The target is a DUF6150 family protein from Flavobacterium.

Target sequence: MKKILFTTCFLISFCGYSQEYHIDNTNINSFKVYEVNAPEQADVFVFFVKNKGQINKKYCWFIGKRTATSSPIRYVYFPQQADLKIYRVKIKEQAGYKKGG

Starting nanobody sequence: QVQLVESGGGLVQAGGSLRLSCAASGRTSGIIVMGWYRQAPGKQRELVAAIDTDGTTEYGDFVKGRFTISRGNAKNTVYLQMNSLSVEDTAVYYCAAIALEVEDGDYASIKLKDYWGQGTQVTVSS

This is the structural model for those sequences.
């Protein structure tokens, strides 16, 4: 009878802080990005915010100093080594385009 | 800021070899790639070789396996081993680097910036 319970509320909290990064060029496990100059070359559009409090959806990225909640990221020179090829946009609503964000 | 200093240029006979070195100093922690460009009189500057922080390399098409770029143990020095040189390789060779830069307190301004050395002359005589 009680097989369908509302546990979804506990999962919403995880999405907010995964868009917070710090630069770490020495960490082999840093998330590797390449910034493209043309939108057709990107995997996804990203909007950079000025502080972590402005993160309100996926692909709104805050890059700052290392904190307990930030994840390591680095820029790579060769696009084929990137985990993600991004196109920087100036309109927050465009964040996530090409990946359904 | 990053400063790049080349060394190892000079005069060499065709068929010979030469090794160039480039040392980076200053705020080098943001460097993501280092490499070499060259410019002969009357020609545009062209890529010779590049190496990233993972050791992945790229070469200009004219290199055809004759040159090898490598990185020193400290990661702030790159070398270009140039073999089977011909008169067409005569040029000024420039060390170059790309570094990630952030203005204090504004990480939304993160950008990549190019740095260049002063150049070292390589002259190949026939």
């Amino acid at each position: 009878m009680k097989k369908i319970l509302f546990t979804t509320c506990f999962l919403i909290s995880f999405c907010g802080y995964s868009q917070e990064y710090h630069i770490d060029n020495t960490n082999i496990n840093s998330f590797k990005v390449y910034e493209v100059n043309a939108p057709e070359q990107a995997d996804v559009f990203v909007f950079f915010v000025k502080n972590k409090g402005q993160i309100n959806k996926k692909y709104c990225w805050f890059i700052g100093k290392r904190t307990a909640t930030s994840s390591p990221i680095r820029y790579v020179y060769f696009p084929q080594q990137a985990d993600l090829k991004i196109y920087r946009v100036k309109i927050k609503e465009q964040a996530g385009y090409k990946k359904g964000g | 800021q990053v400063q790049l200093v080349e060394s190892g240029g000079g005069l060499v006979q065709a068929g010979g070899s030469l090794r160039l070195s480039c040392a980076a100093s200053g705020r080098t922690s943001g460097i993501i790639v280092m490499g070499w460009y060259r410019q002969a009189p009357g020609k545009q500057r062209e890529l010779v070789a590049a190496i990233d922080t993972d050791g992945t390399t790229e070469y200009g098409d004219f290199v055809k396996g004759r040159f090898t770029i490598s990185r020193g143990n400290a990661k702030n020095t790159v070398y270009l081993q140039m073999n089977s040189l011909s008169v067409e390789d005569t040029a000024v060779y420039y060390c170059a680097a790309i570094a990630l830069e952030v203005e204090d307190g504004d990480y939304a301004s993160i950008k990549l910036k190019d740095y260049w050395g002063q150049g070292t002359q390589v002259t190949v005589s026939s």

Every structure here is a computed model, and every effect on binding is an estimate that no experiment has checked.

## Positions 32, 50 and 52

Numbering sequentially along each chain, we begin with three nanobody mutations: Ile32 to Asn in CDR1, and Ala50 to Val and Asp52 to Trp in CDR2. Predicted affinity falls sharply. In the parent sequence, our best design so far, Ile32 rests against the target's Tyr77, Ala50 grazes the same residue, and Asp52 lies against its neighbor Phe78. The mutant cannot be placed reliably on the target. Lost hydrophobic contact and crowding are both plausible causes, but we cannot separate them.

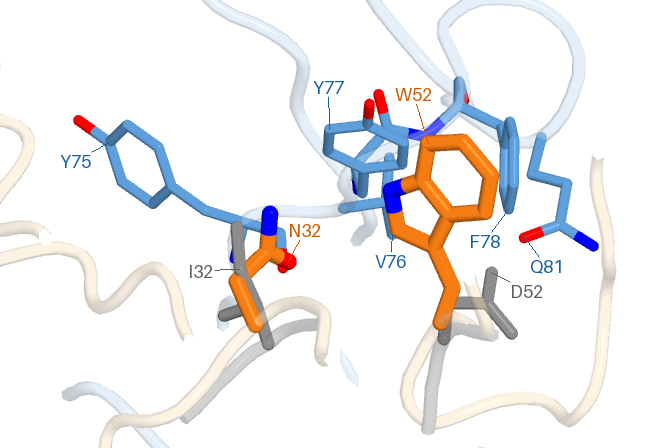
Asp52 to Trp and Ile32 to Asn are laid onto the earlier pose near target Tyr77 and Phe78, with old side chains gray, new ones orange and target residues blue. In every panel, a dashed line is a polar contact in that particular model; some don't hold up in repeat predictions, and the text doesn't count them.

## Positions 30, 52 and 108

Back on the starting sequence, we take Gly30 to Leu, Asp52 to Met and, in CDR3, Ala108 to Ile. This mutant comes out behind in the prediction. Originally, Gly30 skims the target's Asn25, Asp52 meets Phe78, and the backbone of Ala108 hydrogen-bonds to Arg88. All three replacements are larger and hydrophobic, but without a trustworthy model of the complex, we cannot say which does the harm.

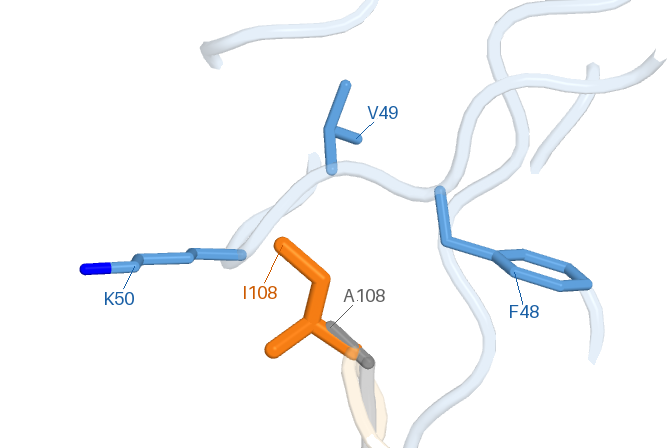
Ala108 to Ile is shown beside target Phe48, Val49 and Lys50.

## Positions 50, 106 and 107

Next come Ala50 to Trp, Asp106 to Gln and Tyr107 to Ser, a combination strongly disfavored by the calculation. In the parent's CDR3, Asp106 forms a salt bridge with the target's Lys50, while Tyr107 covers target Ile63, Gly64 and Lys65. Glutamine gives up the charge, serine gives up the ring, and tryptophan adds bulk near target Tyr77. Any of these could explain why no convincing binding mode emerges.

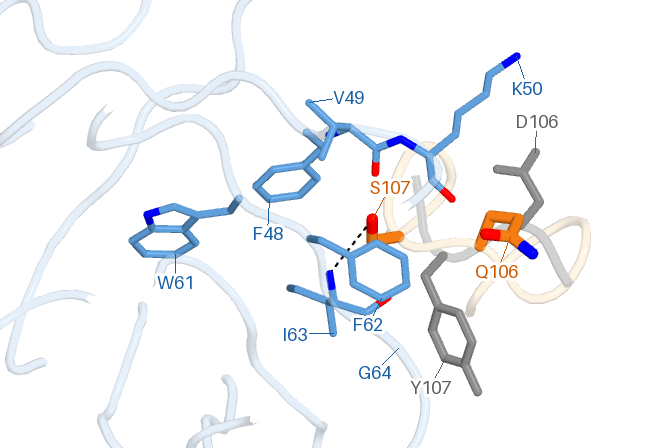
Tyr107 to Ser and Asp106 to Gln appear with target Lys50, Ile63 and Gly64.

## Positions 54, 100 and 108

Now consider Asp54 to Tyr, Leu100 to Met and Ala108 to Trp. Together they underperform in silico. Tyr54 touches the target's Ile28 and hydrogen-bonds to its Arg74, where aspartate had a salt bridge. Met100 keeps leucine's contacts with target Ile23 and Tyr75. Trp108 leans on target Phe48 and Lys50, while the binder's Asp106 loses its salt bridge to that lysine. The added aromatic surface may not repay the lost charge pairing.

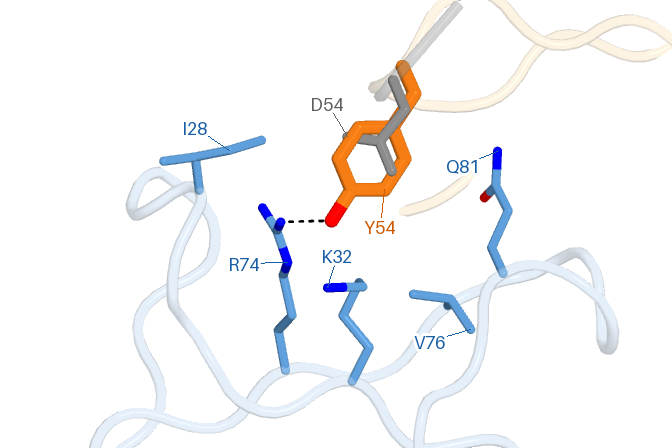
Asp54 to Tyr is drawn with target Ile28 and Arg74.

## Position 110

Here is a single mutation in CDR3, Ile110 to Tyr, and predicted affinity falls. The isoleucine nestles among the target's Ile23, Phe48 and Tyr75, with its backbone hydrogen-bonded to Arg88. With tyrosine, the nanobody's placement becomes uncertain. We can infer that a long, flat ring with a polar tip fits this hydrophobic patch less well than a compact aliphatic side chain.

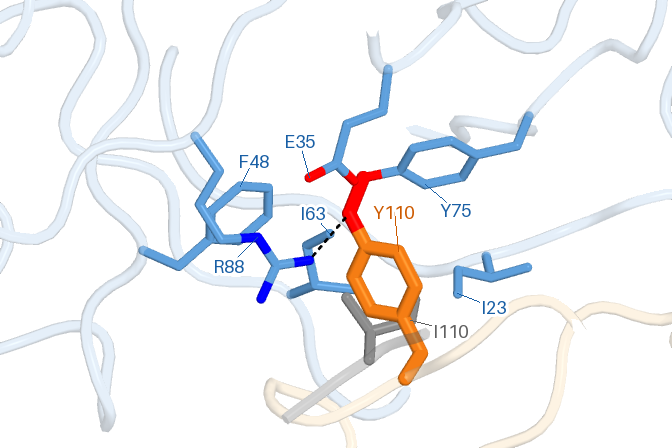
Ile110 to Tyr sits among target Ile23, Phe48, Tyr75 and Arg88.

## Positions 30, 32 and 57

This mutant combines Gly30 to Asn, Ile32 to Phe and Thr57 to Glu. It comes out far behind in the prediction. Gly30 and Thr57 only brush the target, at Asn25 and Phe78 respectively, whereas Ile32 has real contact with Tyr77. That makes position 32 a reasonable suspect, though there is no dependable structure of the mutant to confirm it.

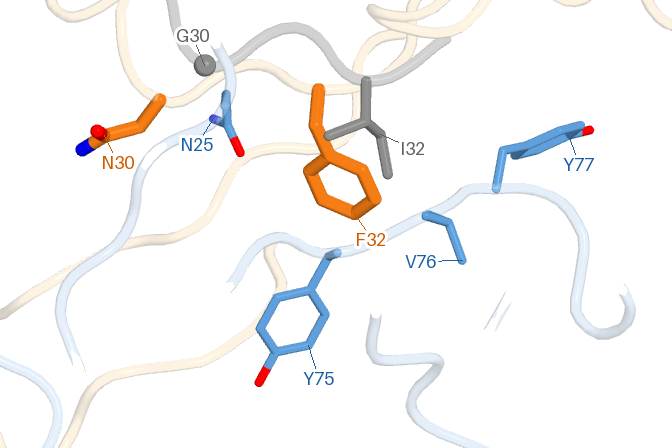
Ile32 to Phe and Gly30 to Asn are shown near target Asn25, Tyr75 and Tyr77.

## Positions 52, 56 and 108

With Asp52 to Phe, Thr56 to Val and Ala108 to Val, predicted affinity drops steeply. In the parent sequence, Asp52 and Thr56 both lie against the target's Phe78, Thr56 hydrogen-bonds to Gln81, and the Ala108 backbone bonds to Arg88. Valine resembles threonine but lacks its hydroxyl, and the other two mutations add bulk. The modeled complex is too uncertain to tell us which matters.

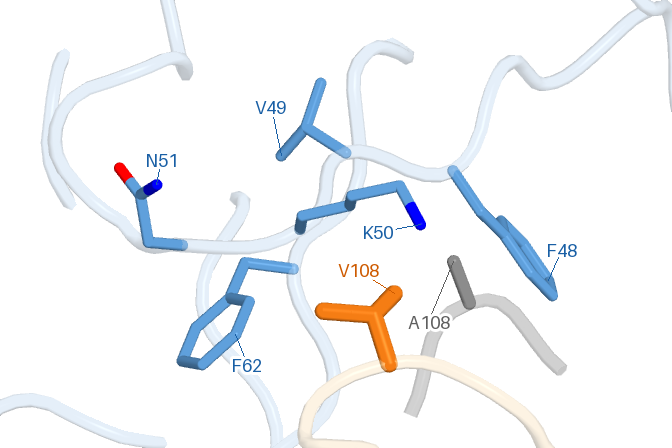
Ala108 to Val is laid onto the earlier pose beside target Phe48 and Lys50.

## Positions 56, 57 and 110

Still working from the starting sequence, we change Thr56 to Met, Thr57 to Val and Ile110 to Glu. The calculation disfavors the result. Met56 spreads over target Phe78, Gln80 and Gln81 but loses threonine's hydrogen bond, and position 57 stays marginal. Glu110 gives up isoleucine's hydrophobic contacts and backbone bond, keeping only a glancing touch on target Arg88. That looks like the greater loss, although this mutant does not isolate it.

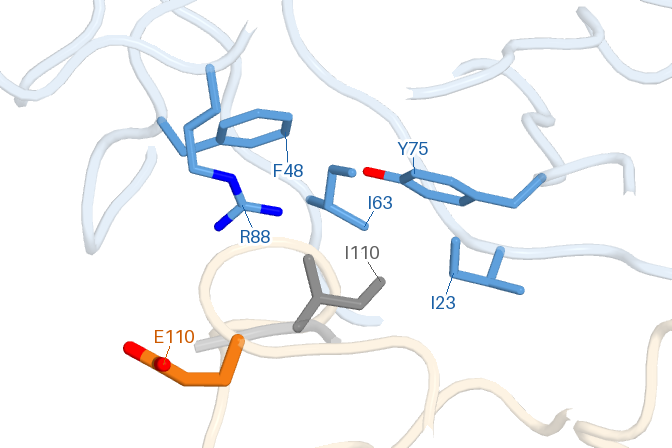
Ile110 to Glu appears with target Ile23, Phe48, Tyr75 and Arg88.

## Position 33

Now we take Val33 to Ala, in CDR1. It comes out ahead in the prediction and becomes the parent sequence. Alanine still reaches the target's Tyr77, and the binder's Ala50, which previously only grazed that residue, now settles against it. Trimming valine's branches probably lets the tyrosine sit closer to the nanobody. Notice that the gained contact belongs to a residue we have not mutated.

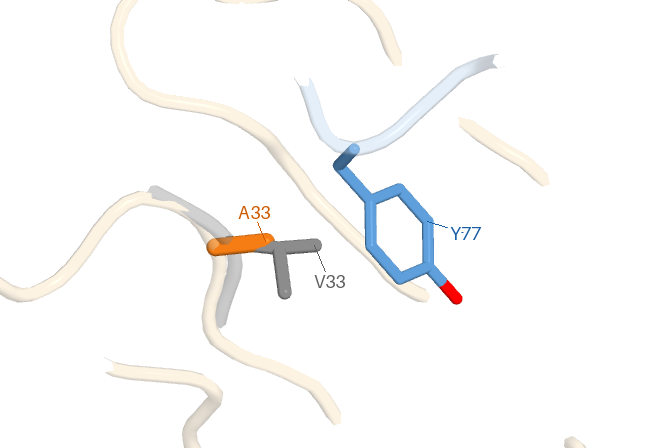
Val33 to Ala is shown next to target Tyr77.

## Positions 98, 103 and 108

On top of Ala33, we add three CDR3 mutations: Ile98 to Thr, Glu103 to Pro and Ala108 to Ser. Predicted affinity rises, and all three are carried forward. Thr98 keeps the contact with target Tyr77. Ser108 stays against target Phe48 and Lys50, with a hydrogen bond to Lys50 in place of alanine's backbone bond to Arg88. Nearby, the binder's Ile110 exchanges contact with Ile63 for Tyr75. Position 103 has no lasting contact either way, though proline might stiffen the loop. The credit belongs to the set.

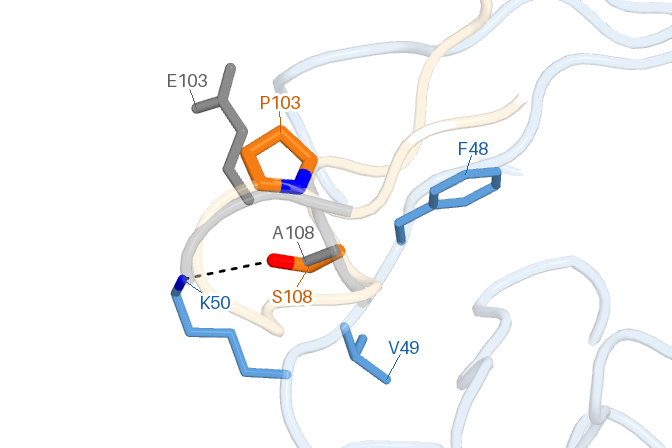
Ala108 to Ser and Glu103 to Pro are drawn with target Phe48, Val49 and Lys50.

## Position 102

On this new parent, Val102 to Ile leaves predicted affinity essentially unchanged, and it is not kept. Neither side chain engages the target consistently, so an extra carbon at this point in CDR3 seems to have little to offer. The binder's Ser108 slips off target Phe48 at no evident cost.

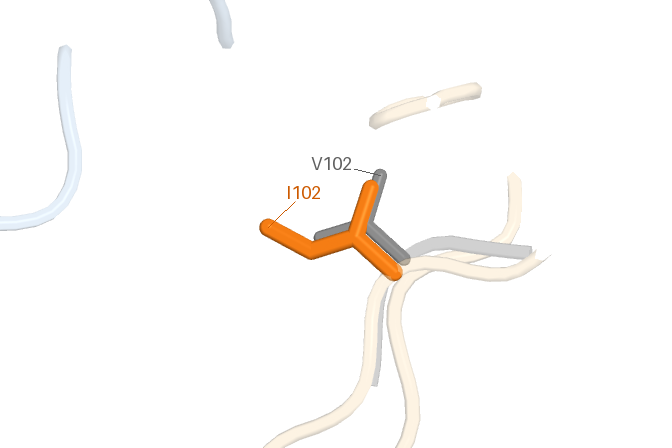
Val102 to Ile is shown with no target residue close enough to draw.

## Position 100

What about Leu100 to Lys, also in CDR3? It underperforms badly in silico. Leucine lies on the target's Ile23 and Tyr75, part of the same hydrophobic patch that receives the binder's Ile110. The lysine mutant has no reliable docked arrangement. A likely reason is that burying a charge on this surface would strip away its water without enough compensation.

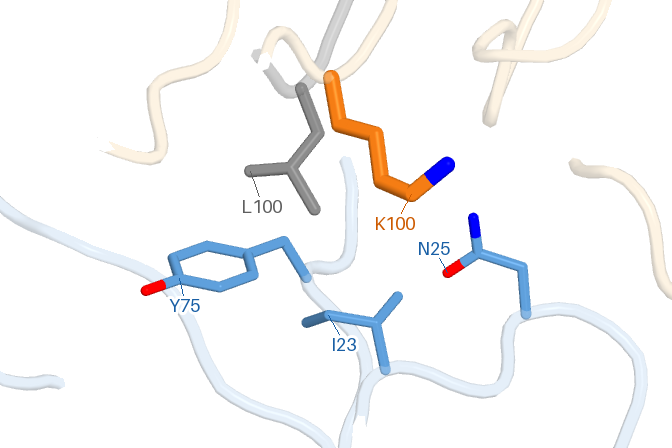
Leu100 to Lys appears beside target Ile23, Asn25 and Tyr75.

## Position 29

Moving to CDR1, we change Ser29 to Tyr. The mutant comes out about level in the prediction, so the parent sequence stands. Both serine and tyrosine make only faint contact with the target's Asn25, and the larger ring apparently finds no useful surface to cover.

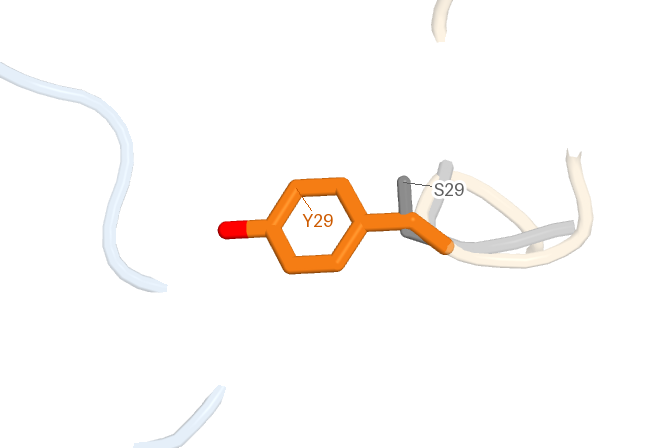
Ser29 to Tyr is shown without any target residue in drawing range.

## Positions 28, 29 and 109

Ser29 to Tyr now returns alongside Thr28 to Gly and Ser109 to Lys. This trio outperforms the parent in silico and replaces it. The backbone of Tyr29 now hydrogen-bonds to the target's Asn25. Position 28 still has no stable contact, position 109 still just skims target Arg88, and Ser108 loses its hydrogen bond to target Lys50. Since Tyr29 alone is neutral, at least one companion mutation seems necessary. Perhaps glycine's flexibility lets CDR1 turn its backbone toward Asn25.

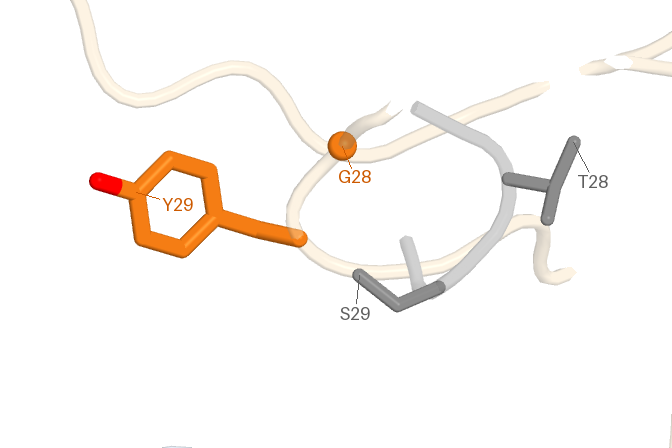
Ser29 to Tyr and Thr28 to Gly are shown with the old binder laid onto the new pose and no target residue near enough to draw.

## Position 111

From there we try Lys111 to Ser, in CDR3. The calculation has no real preference, and lysine stays. Either residue makes only passing contact with the target's Arg88, so removing a positive charge near that arginine brings no apparent benefit. The binder's Leu100 also loses contact with target Ile23, without a clear effect overall.

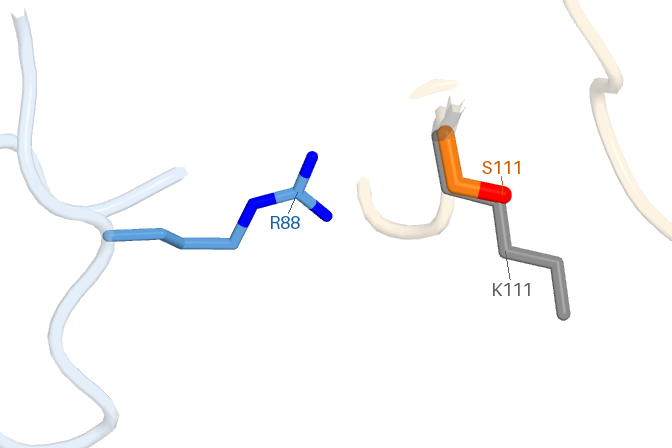
Lys111 to Ser is drawn with target Arg88.

## Position 52

Asp52 to Glu keeps the charge and adds one carbon. Predicted affinity falls. Aspartate simply rests against the target's Phe78. Glutamate forms a salt bridge with Arg74, contacts Val76, Tyr77 and Phe78, and hydrogen-bonds to the backbone of the latter two. Elsewhere, the binder's Thr56 gains packing against Gln81, while its Tyr29 loses the bond to Asn25. These contacts do not readily explain the result, a reminder that a busier interface need not be predicted to bind better.

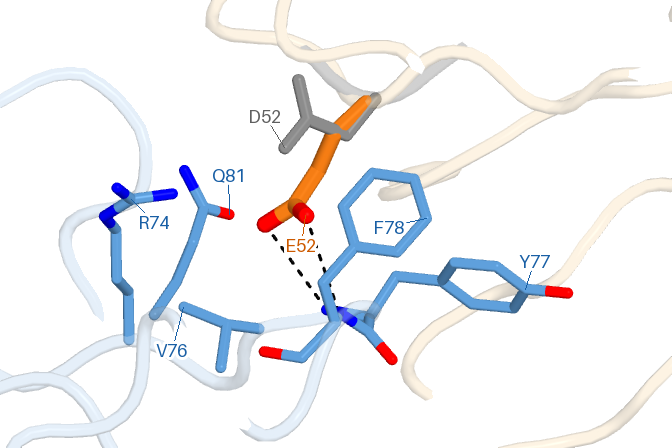
Asp52 to Glu is shown among target Arg74, Val76, Tyr77 and Phe78.

## Position 110 revisited

With Asp52 retained, we test Ile110 to Glu by itself. It is heavily disfavored by the calculation. Glutamate keeps the backbone bond to target Arg88 and adds a salt bridge to it, while touching and hydrogen-bonding to Tyr75. But isoleucine's contacts with Ile23 and Phe48 disappear, and the binder's Ser108 also leaves Phe48. New polar bonds seem a poor substitute for covering this hydrophobic surface.

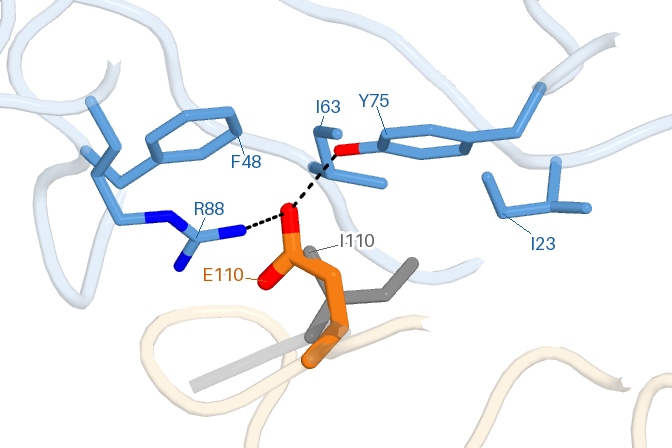
Ile110 to Glu is drawn amid target Ile23, Phe48, Tyr75 and Arg88.

## Positions 30, 52 and 110

Take Gly30 to Ser, Asp52 to Tyr and Ile110 to Val together, and the mutant lands far behind in the prediction. In the parent, these positions brush target Asn25, meet Phe78 and cover the hydrophobic patch, respectively. Tyrosine may crowd position 52, and valine may leave the patch underfilled, but the mutant yields no credible complex in which to check either idea.

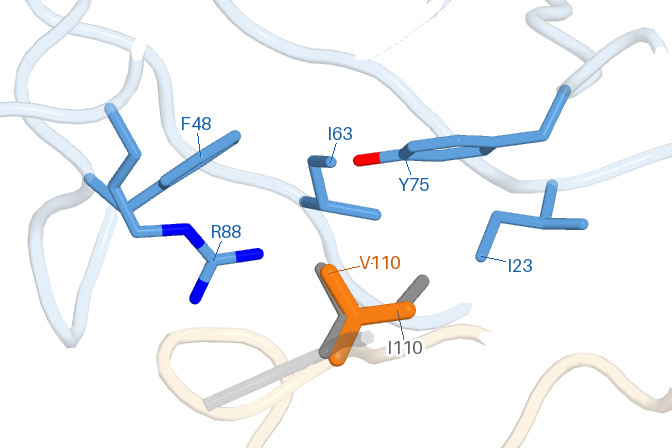
Ile110 to Val appears with target Ile23, Phe48, Tyr75 and Arg88.

## What the predictions favor

The best design overall carries Thr28 to Gly, Ser29 to Tyr, Val33 to Ala, Ile98 to Thr, Glu103 to Pro, Ala108 to Ser and Ser109 to Lys. It comes out far ahead of the starting nanobody in the prediction, with a confidently modeled interface.

Final sequence: QVQLVESGGGLVQAGGSLRLSCAASGRGYGIIAMGWYRQAPGKQRELVAAIDTDGTTEYGDFVKGRFTISRGNAKNTVYLQMNSLSVEDTAVYYCAATALEVPDGDYSKIKLKDYWGQGTQVTVSS

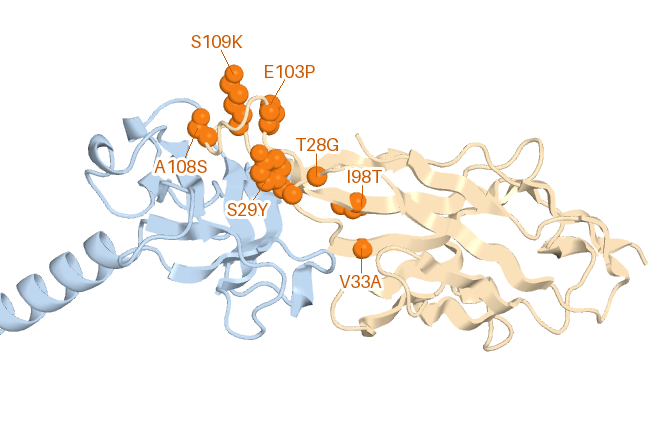
The whole final complex is shown with the target pale blue, the binder pale orange and the side chains that differ from the start as orange spheres.

So what does this target want? First, the predictions favor medium-sized aliphatic side chains on its Ile23, Phe48 and Tyr75 patch. The binder supplies Leu100 and Ile110, with Leu112 also touching Tyr75. Alongside, Ser108 meets target Phe48 and Lys50, the ring of Tyr107 covers Ile63 and Gly64, and the backbone at 108 and 110 bonds to Arg88.

Second, they favor compact residues around the target's Tyr77 and Phe78. The binder's Ile32, Ala33, Ala50 and Thr98 receive the tyrosine, and its Asp52, Thr56 and Glu58 line the phenylalanine. Making position 33 smaller is the only gain traced to a single mutation. Polar links complete the interface, from binder Asp54 to Arg74, from Thr56 to Gln81, and from the Tyr29 backbone to Asn25.

The predictions argue against lysine at 100, glutamate or tyrosine at 110, and a longer side chain at 52, where even glutamate falls behind. Mutants with larger hydrophobic residues at 32, 50 or 108 also underperform in silico, though always alongside other mutations. The favored binder keeps the hydrophobic patch covered and leaves room for the target's own aromatic rings.